Nanobody mutations against an XRE family transcriptional regulator

The target is a bacterial XRE family transcriptional regulator.

Target sequence: MPELPKHTVSSGNVFADMGLPDAEELLAKADLAIQISCIIEERELTQAEAAELLRIDQPKVSALVRGRLEGFSIERLTRFLNALGQDVEIVVRPKPRSERHGRTRVISRRRSAPAARAS

Starting nanobody, numbered sequentially along the chain: EVQLLESGGGEVQPGGSLRLSCAASGFIFGLYWMSWYRQAPGKQREWVSTIRQTGKTNYAESVKGRFTISRDNAKNTLYLQMSSLRAEDTAVYYCAKIDYGLGIGIVTEDDVDYWGQGTLVTVKP

Co-folded model of the target and the binder:
Amino acid sequence: MPELPKHTVSSGNVFADMGLPDAEELLAKADLAIQISCIIEERELTQAEAAELLRIDQPKVSALVRGRLEGFSIERLTRFLNALGQDVEIVVRPKPRSERHGRTRVISRRRSAPAARAS
Amino acid sequence: EVQLLESGGGEVQPGGSLRLSCAASGFIFGLYWMSWYRQAPGKQREWVSTIRQTGKTNYAESVKGRFTISRDNAKNTLYLQMSSLRAEDTAVYYCAKIDYGLGIGIVTEDDVDYWGQGTLVTVKP
Repeated sequence: MPELPKHTVSSGNVFADMGLPDAEELLAKADLAIQISCIIEERELTQAEAAELLRIDQPKVSALVRGRLEGFSIERLTRFLNALGQDVEIVVRPKPRSERHGRTRVISRRRSAPAARAS
Repeated sequence: EVQLLESGGGEVQPGGSLRLSCAASGFIFGLYWMSWYRQAPGKQREWVSTIRQTGKTNYAESVKGRFTISRDNAKNTLYLQMSSLRAEDTAVYYCAKIDYGLGIGIVTEDDVDYWGQGTLVTVKP
């Protein structure tokens, strides 16, 4: 049996894997940024059009879609989603018993499974 | 550090199937378009398929209907399901991270930010 090559096993959080501080917050921002990026593309907005709609300059749109998220708060990212016609729901529930403390995470429901493949 | 590690290549009979995987790390996988390219011996590297962050897919005409690109953003993994394989599909297959964000035009090899090492697919005669 051939031995599988070794590779870095992700903790599930790319920012923690990179040793960055505030990795949980950054992951939440990334999940919001992904949703913003998807909506901008689905609406076929240019970065200039997105900048106008979000009321930020074009370099900030570029930073956002490239994952340079330290300059964006979670609050601001949720307001970008609102401007793009999305409701943002905040759901608080008890932590799993296996966890020592609660965590903040973002759950996306934007995608449904594609229909069976057609040629 | 960005890493792209392909796997799943091997030898297969004509008409057979293989599933290629590309494990990605070091970047926010879900923000980027990802592509598969391939290079047959003595030929130029050619585009095979692209999947956008939205999940939208595009295929080279030579593979349309036979290959399916997909991604699992939770696992940071890109896939290529290949079926009805032919001798002309024999090549080294490369995973590619595309550097462009929203609003770019046609994606070319110059837009590839990082390449994987490649995985060999051989379709036997």

Every structure and binding outcome described here is computed, not measured.

Is it true that the binder mutations Thr54→Val in CDR2 and Leu102→Phe in CDR3 would leave binding unaffected? No, predicted binding drops. Val54 keeps threonine's contact with target Cys38 but loses Glu41. Phe102 still meets target Val65 but trades Ile40 for Gln47 and Val61, perhaps because the larger ring cannot sit where leucine does. The starting nanobody remains the template, meaning the best design so far, on which new mutations are made.

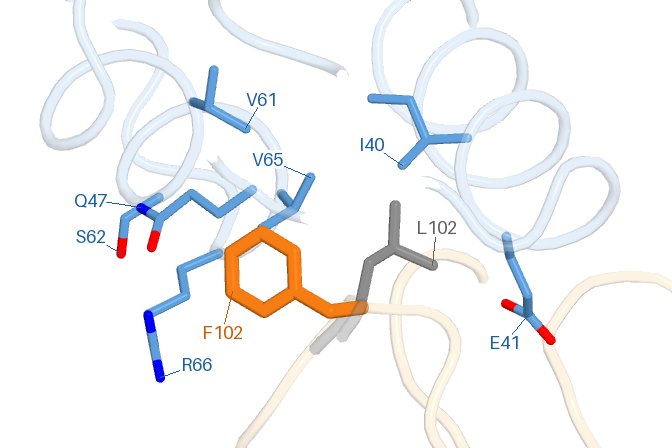
Leu102→Phe near target Ile40, Gln47, Val61 and Val65, with the old side chain gray, the new one orange and target residues blue. Dashes in these pictures mark polar contacts in a single prediction; the text counts only contacts that most of the models share.

Do Phe27→Tyr and Leu31→Gln in CDR1 reduce the binder's affinity? Yes, predicted affinity falls sharply. In the template, Phe27 only grazes target Val14, whereas Leu31 rests against Ile34 and Val65. The variant cannot be placed reliably on the target. A polar amide probably suits that hydrophobic patch poorly, although Tyr27 may also contribute.

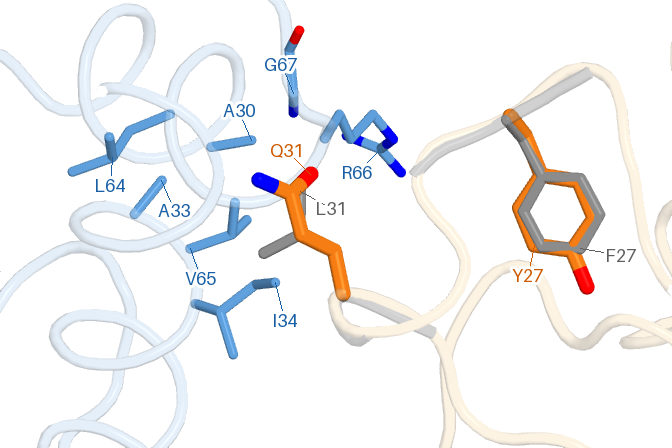
Phe27→Tyr and Leu31→Gln, overlaid on the template's pose near target Ala30, Ile34 and Val65.

Is the design with Thr54→Lys and Leu102→Gln predicted to improve on the template? No, it is a large step backward, with no dependable binding pose. Thr54 normally lies against target Cys38 and Glu41, and Leu102 against Ile40 and Val65. Lysine may be too long despite the nearby negative charge, and glutamine offers less hydrophobic surface than leucine.

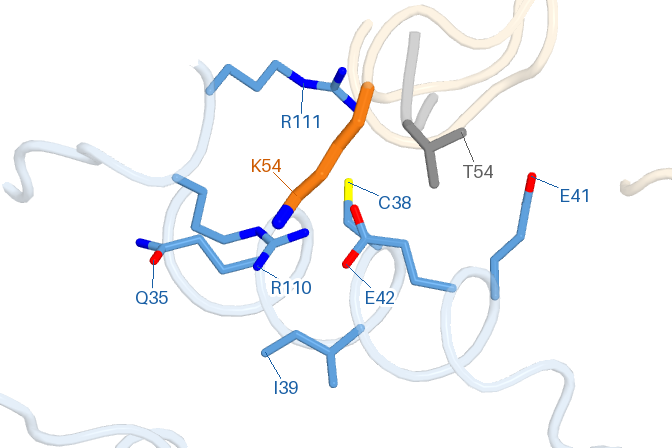
Thr54→Lys, overlaid on the template's pose near target Cys38, Glu41 and Glu42.

Do Thr54→Val and Leu102→Asn make the binder–target association less stable? Yes, the modelled association weakens, and its geometry is uncertain. Valine removes a hydroxyl beside target Cys38 and Glu41, while asparagine puts a polar group where leucine covers Ile40 and Val65. Both designs containing Val54 fare worse, but both also change position 102, so the cause stays open.

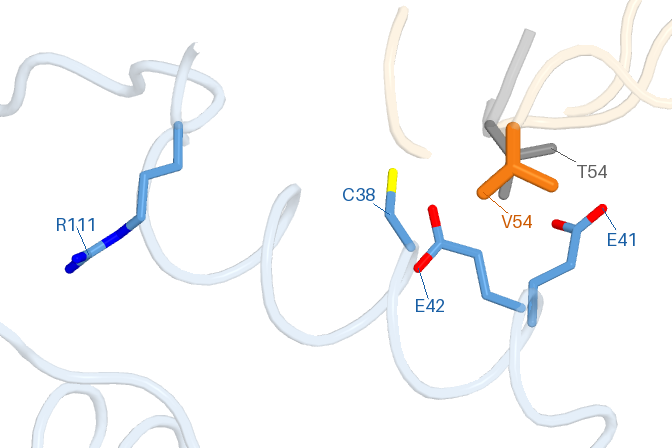
Thr54→Val beside target Cys38, Glu41 and Glu42.

Is it true that Arg52→His and Gln53→Tyr in CDR2 would leave binding unaffected? No, predicted binding drops steeply, and no convincing pose emerges. In the template, Arg52 forms a salt bridge with target Glu41, while Gln53 hydrogen-bonds to Ser37 and Glu41. A shorter, mostly neutral histidine and a bulky tyrosine probably cannot reproduce this polar network.

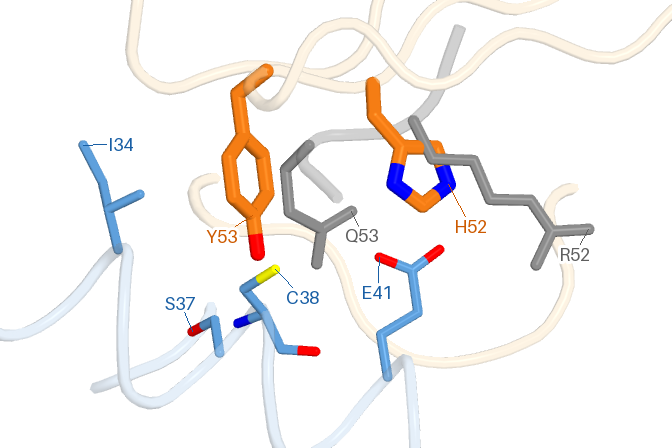
Arg52→His and Gln53→Tyr beside target Ser37, Cys38 and Glu41.

Do Arg52→His and Gln53→Trp reduce affinity for the target? Yes, they are predicted to reduce it greatly, leaving the pose unresolved. The arginine that pairs with target Glu41 is again gone, and tryptophan may crowd the helix at Ser37 and Cys38, where glutamine fits. Since His52 accompanies both aromatic replacements, neither ring can be judged alone.

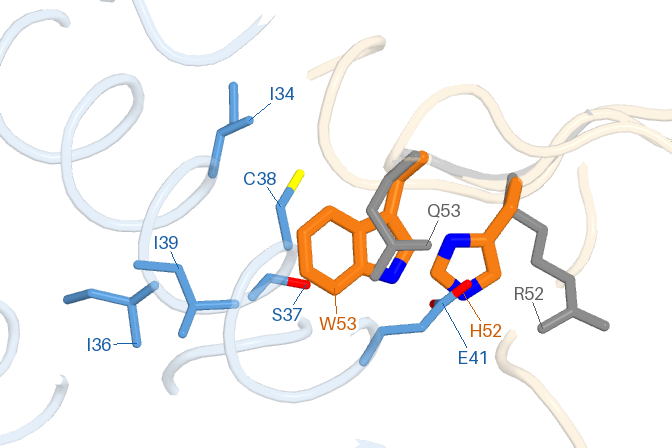
Arg52→His and Gln53→Trp, overlaid on the template's pose near target Ser37, Cys38 and Glu41.

Is the CDR1 variant with Gly26→Phe and Leu31→Pro expected to be an improvement? No, it is a major setback and has no reliable pose. Gly26 only brushes target Val14 and Met18, but its flexibility may help shape the loop. Proline restricts the backbone and probably lacks leucine's reach toward target Ile34 and Val65.

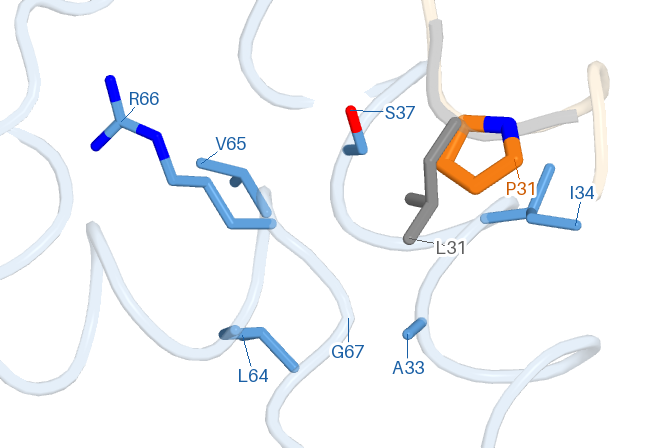
Leu31→Pro, overlaid on the template's pose near target Ala33, Ile34 and Val65.

Do Gly30→Leu and Tyr32→Phe in CDR1 make the association less stable? Yes, it is predicted to be much less stable, with no trustworthy arrangement of the partners. Tyr32 hydrogen-bonds to the backbone of target Arg66 in the template, and losing its hydroxyl could remove that bond. Leucine may also be too large where Gly30 skims target Ile34.

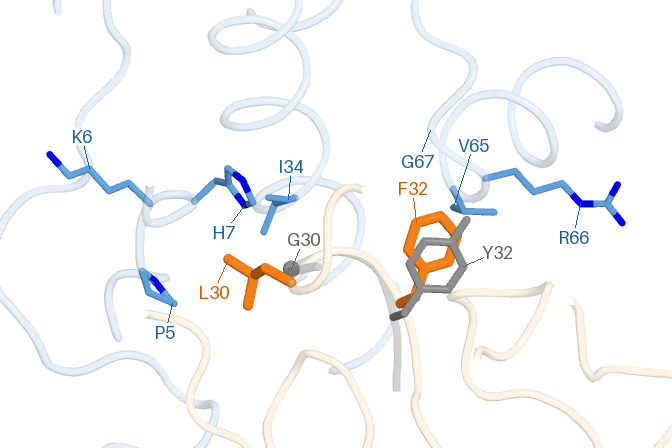
Gly30→Leu and Tyr32→Phe near target Ile34, Val65, Arg66 and Gly67.

Is it true that Arg52→Lys and Leu102→Pro would leave binding unaffected? No, predicted binding rises, and this design becomes the template. Lys52 preserves the salt bridge to target Glu41. Pro102 keeps leucine's contact with target Ile40 and exchanges Val65 for Gln47, perhaps also steadying CDR3. Binder Trp33 and Gln53 lose their hydrogen bonds to Glu41, but Gln53 now rests against it and gains a bond to the backbone of target Ser37. Neither mutation can be credited separately.

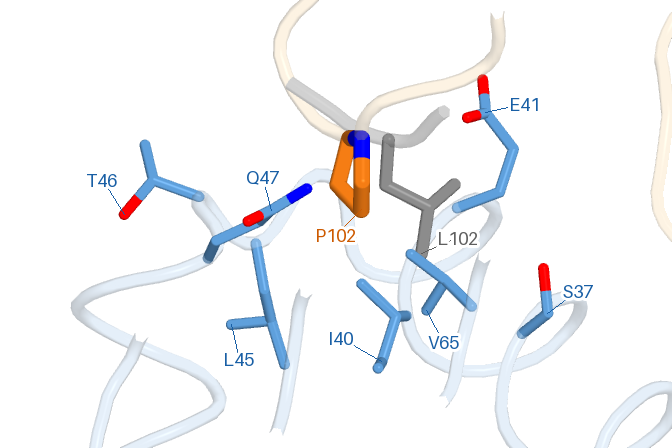
Leu102→Pro among target Ile40, Thr46, Gln47 and Val65.

Do Ile28→Leu in CDR1 and Thr54→Ile in CDR2 reduce affinity? Yes, computed affinity falls far below the template's, and the pose becomes uncertain. Ile28 nestles among target Phe15, Ala30, Ile34 and Gly67, where even moving a methyl branch might spoil the fit. Isoleucine at 54 also adds bulk and removes a hydroxyl beside target Cys38 and Glu41.

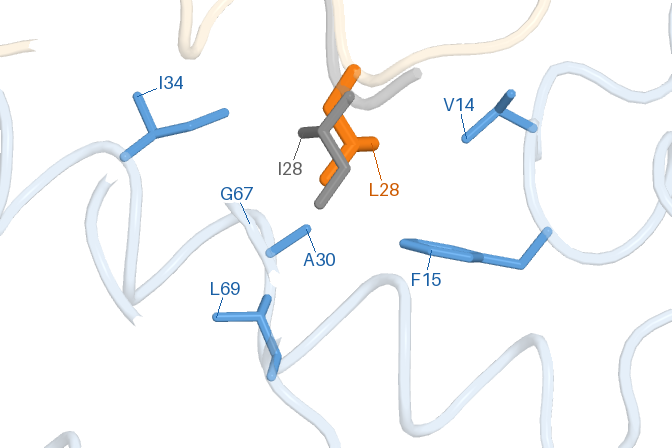
Ile28→Leu among target Phe15, Ala30, Ile34 and Gly67.

Is the design with Asn58→Tyr in CDR2 and Gly101→Leu in CDR3 predicted to improve on the template? No, the two are roughly equal, so the template stays. Neither residue at 58 holds a lasting contact, and position 101 merely swaps a glancing touch on target Gln47 for one on Glu41. Binder Gln53 loses its bond to the target's Ser37 backbone, with no evident net cost.

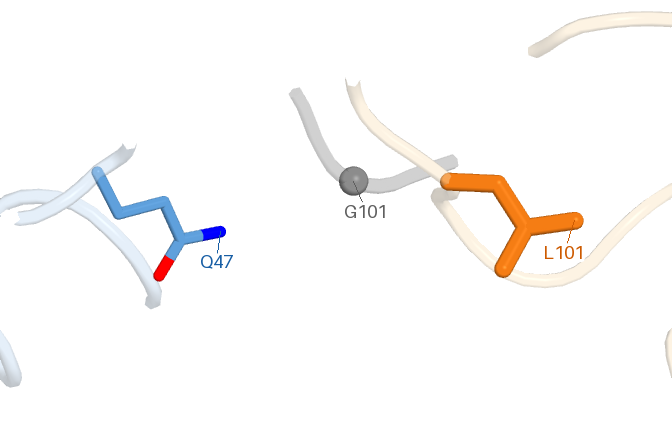
Gly101→Leu near target Gln47.

Do Gln53→His in CDR2 and Gly103→Val in CDR3 make the association less stable? Yes, modelled stability drops greatly, and the binder finds no clear placement. Gln53 hydrogen-bonds to both the side chain and backbone of target Ser37 while lying against Cys38 and Glu41, a geometry histidine may not match. Gly103 scarcely reaches target Leu45, but valine there could distort the loop.

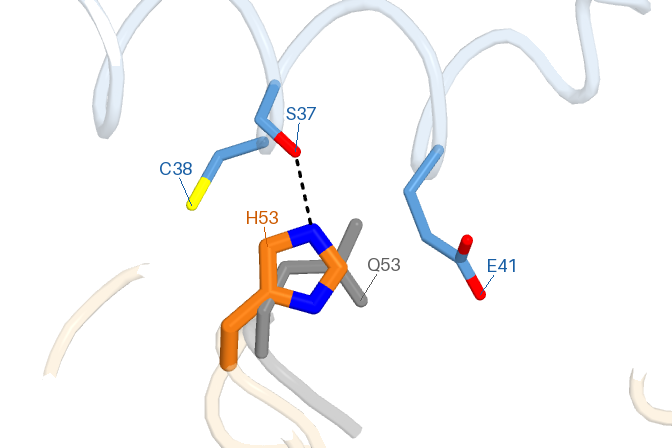
Gln53→His beside target Ser37, Cys38 and Glu41.

Is it true that Tyr100→Phe and Pro102→Val in CDR3 would leave binding unaffected? Yes, predicted binding is essentially unchanged, and the template is retained. Tyr100's contact with target Val65 gives way to a faint one between Phe100 and Arg66. Val102 has no consistent partner, whereas proline meets target Ile40 and Gln47. The contacts do not explain why these losses cost so little.

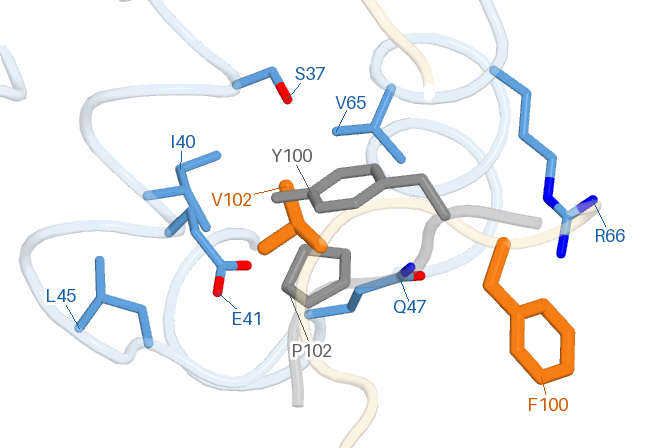
Tyr100→Phe and Pro102→Val near target Ile40, Gln47, Val65 and Arg66.

Do Gly55→Pro in CDR2 and Tyr100→Asp in CDR3 reduce affinity? Yes, the predicted reduction is large. Asp100 forms a salt bridge with target Arg66 but gives up tyrosine's contact with Val65. The Phe100 design tolerates losing that contact, so the added charge or the proline is a likelier cause. Position 55 makes no stable contact either way, yet proline could bend the loop carrying binder residues 52 to 54.

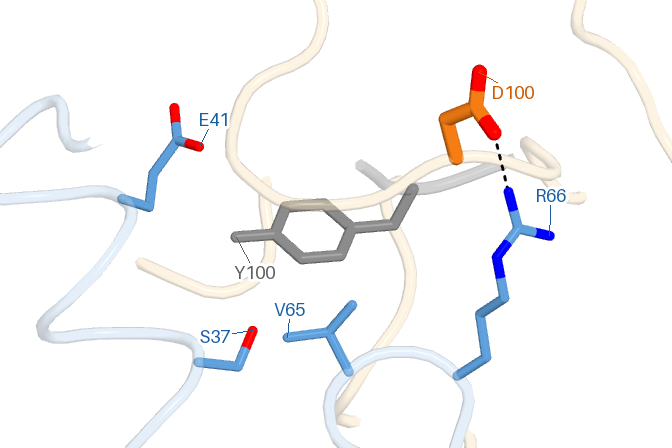
Tyr100→Asp near target Ser37, Glu41, Val65 and Arg66.

Is the CDR3 variant with Gly101→Leu and Ile104→Arg predicted to be an improvement? Yes, and it becomes the template. Where glycine just grazes target Gln47, Leu101 lies against Arg66, and binder Leu31 gains a contact with target Ala33. Position 104 has no persistent contact before or after. Because Leu101 brings no net gain when paired with Tyr58, Arg104 may help indirectly through loop shape, or Tyr58 may mask a benefit.

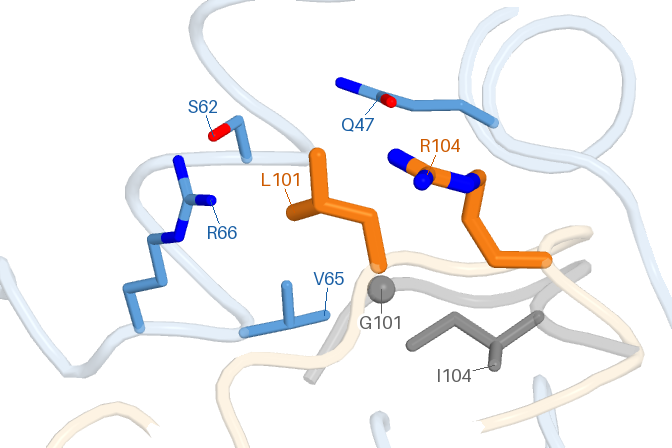
Gly101→Leu and Ile104→Arg, with target Gln47, Ser62, Val65 and Arg66.

Do Leu31→Glu and Trp33→Tyr in CDR1 make the association less stable? Yes, it is predicted to be far less stable, with no credible pose. Glutamate brings a charge to where leucine covers target Ala33, Ile34 and Val65, and burying it is probably costly. Tyrosine also offers a smaller surface than tryptophan to target Glu41.

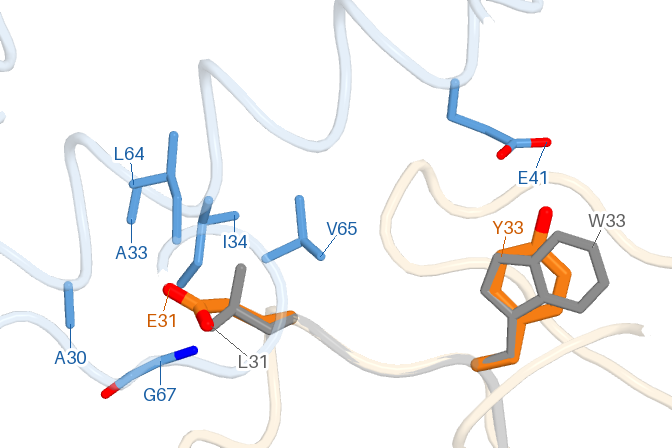
Leu31→Glu and Trp33→Tyr, overlaid on the template's pose near target Ala33, Ile34, Glu41 and Val65.

Is it true that Ile28→Phe and Lys52→Tyr would leave binding unaffected? No, predicted binding drops sharply, and the binder's placement is doubtful. Phenylalanine may overfill the space among target Phe15, Ala30, Ile34 and Gly67, while neutral tyrosine cannot replace lysine's salt bridge to target Glu41.

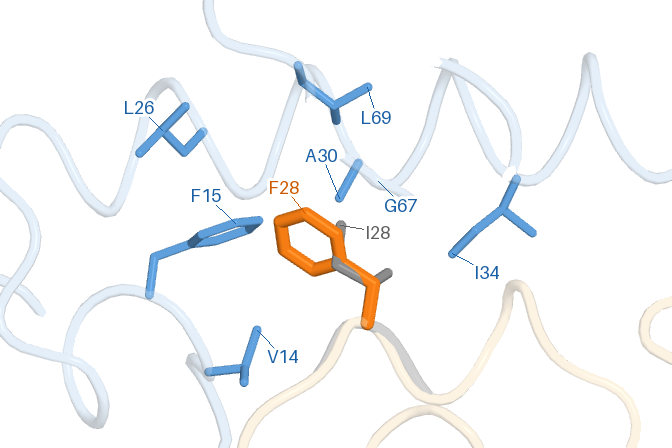
Ile28→Phe, overlaid on the template's pose near target Phe15, Ala30, Ile34 and Gly67.

The best design overall carries Arg52→Lys, Gly101→Leu, Leu102→Pro and Ile104→Arg. It is predicted to bind far better than the starting nanobody, with moderate confidence in its modelled interface.

Final sequence: EVQLLESGGGEVQPGGSLRLSCAASGFIFGLYWMSWYRQAPGKQREWVSTIKQTGKTNYAESVKGRFTISRDNAKNTLYLQMSSLRAEDTAVYYCAKIDYLPGRGIVTEDDVDYWGQGTLVTVKP

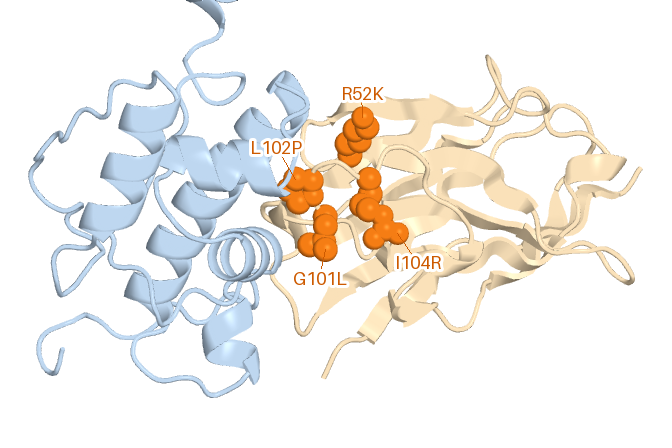
The final complex, with the target pale blue, the binder pale orange and side chains that differ from the start as orange spheres.

The predictions favor a binder that covers the target's hydrophobic patch with aliphatic CDR1 side chains: isoleucine at 28 against Phe15, Ala30 and Ile34, and leucine at 31 against Ala33, Ile34 and Val65. Along the target helix bearing Ser37, Cys38 and Glu41, they favor a positive charge at 52, a hydrogen-bonding glutamine at 53 and a small polar threonine at 54, with binder Trp33 resting on Glu41.

In the best model, target Arg66 is held by a hydrogen bond from binder Tyr32 to its backbone, a salt bridge from Asp99 and contact with Leu101. Binder Tyr100 hydrogen-bonds to target Glu41, and the compact, nonpolar Pro102 meets target Ile40, Thr46, Gln47 and Val65. CDR3 appears to offer the most room for change.

Because the mutations come in pairs, the cautions are inferences. The predictions weigh against polar residues or proline at 31, reshaping Ile28, losing the charge at 52, rings at 53, replacing Thr54, aspartate at 100, and amides or phenylalanine at 102. They also favor leaving the binder's glycines at 26, 30, 55 and 103 in place.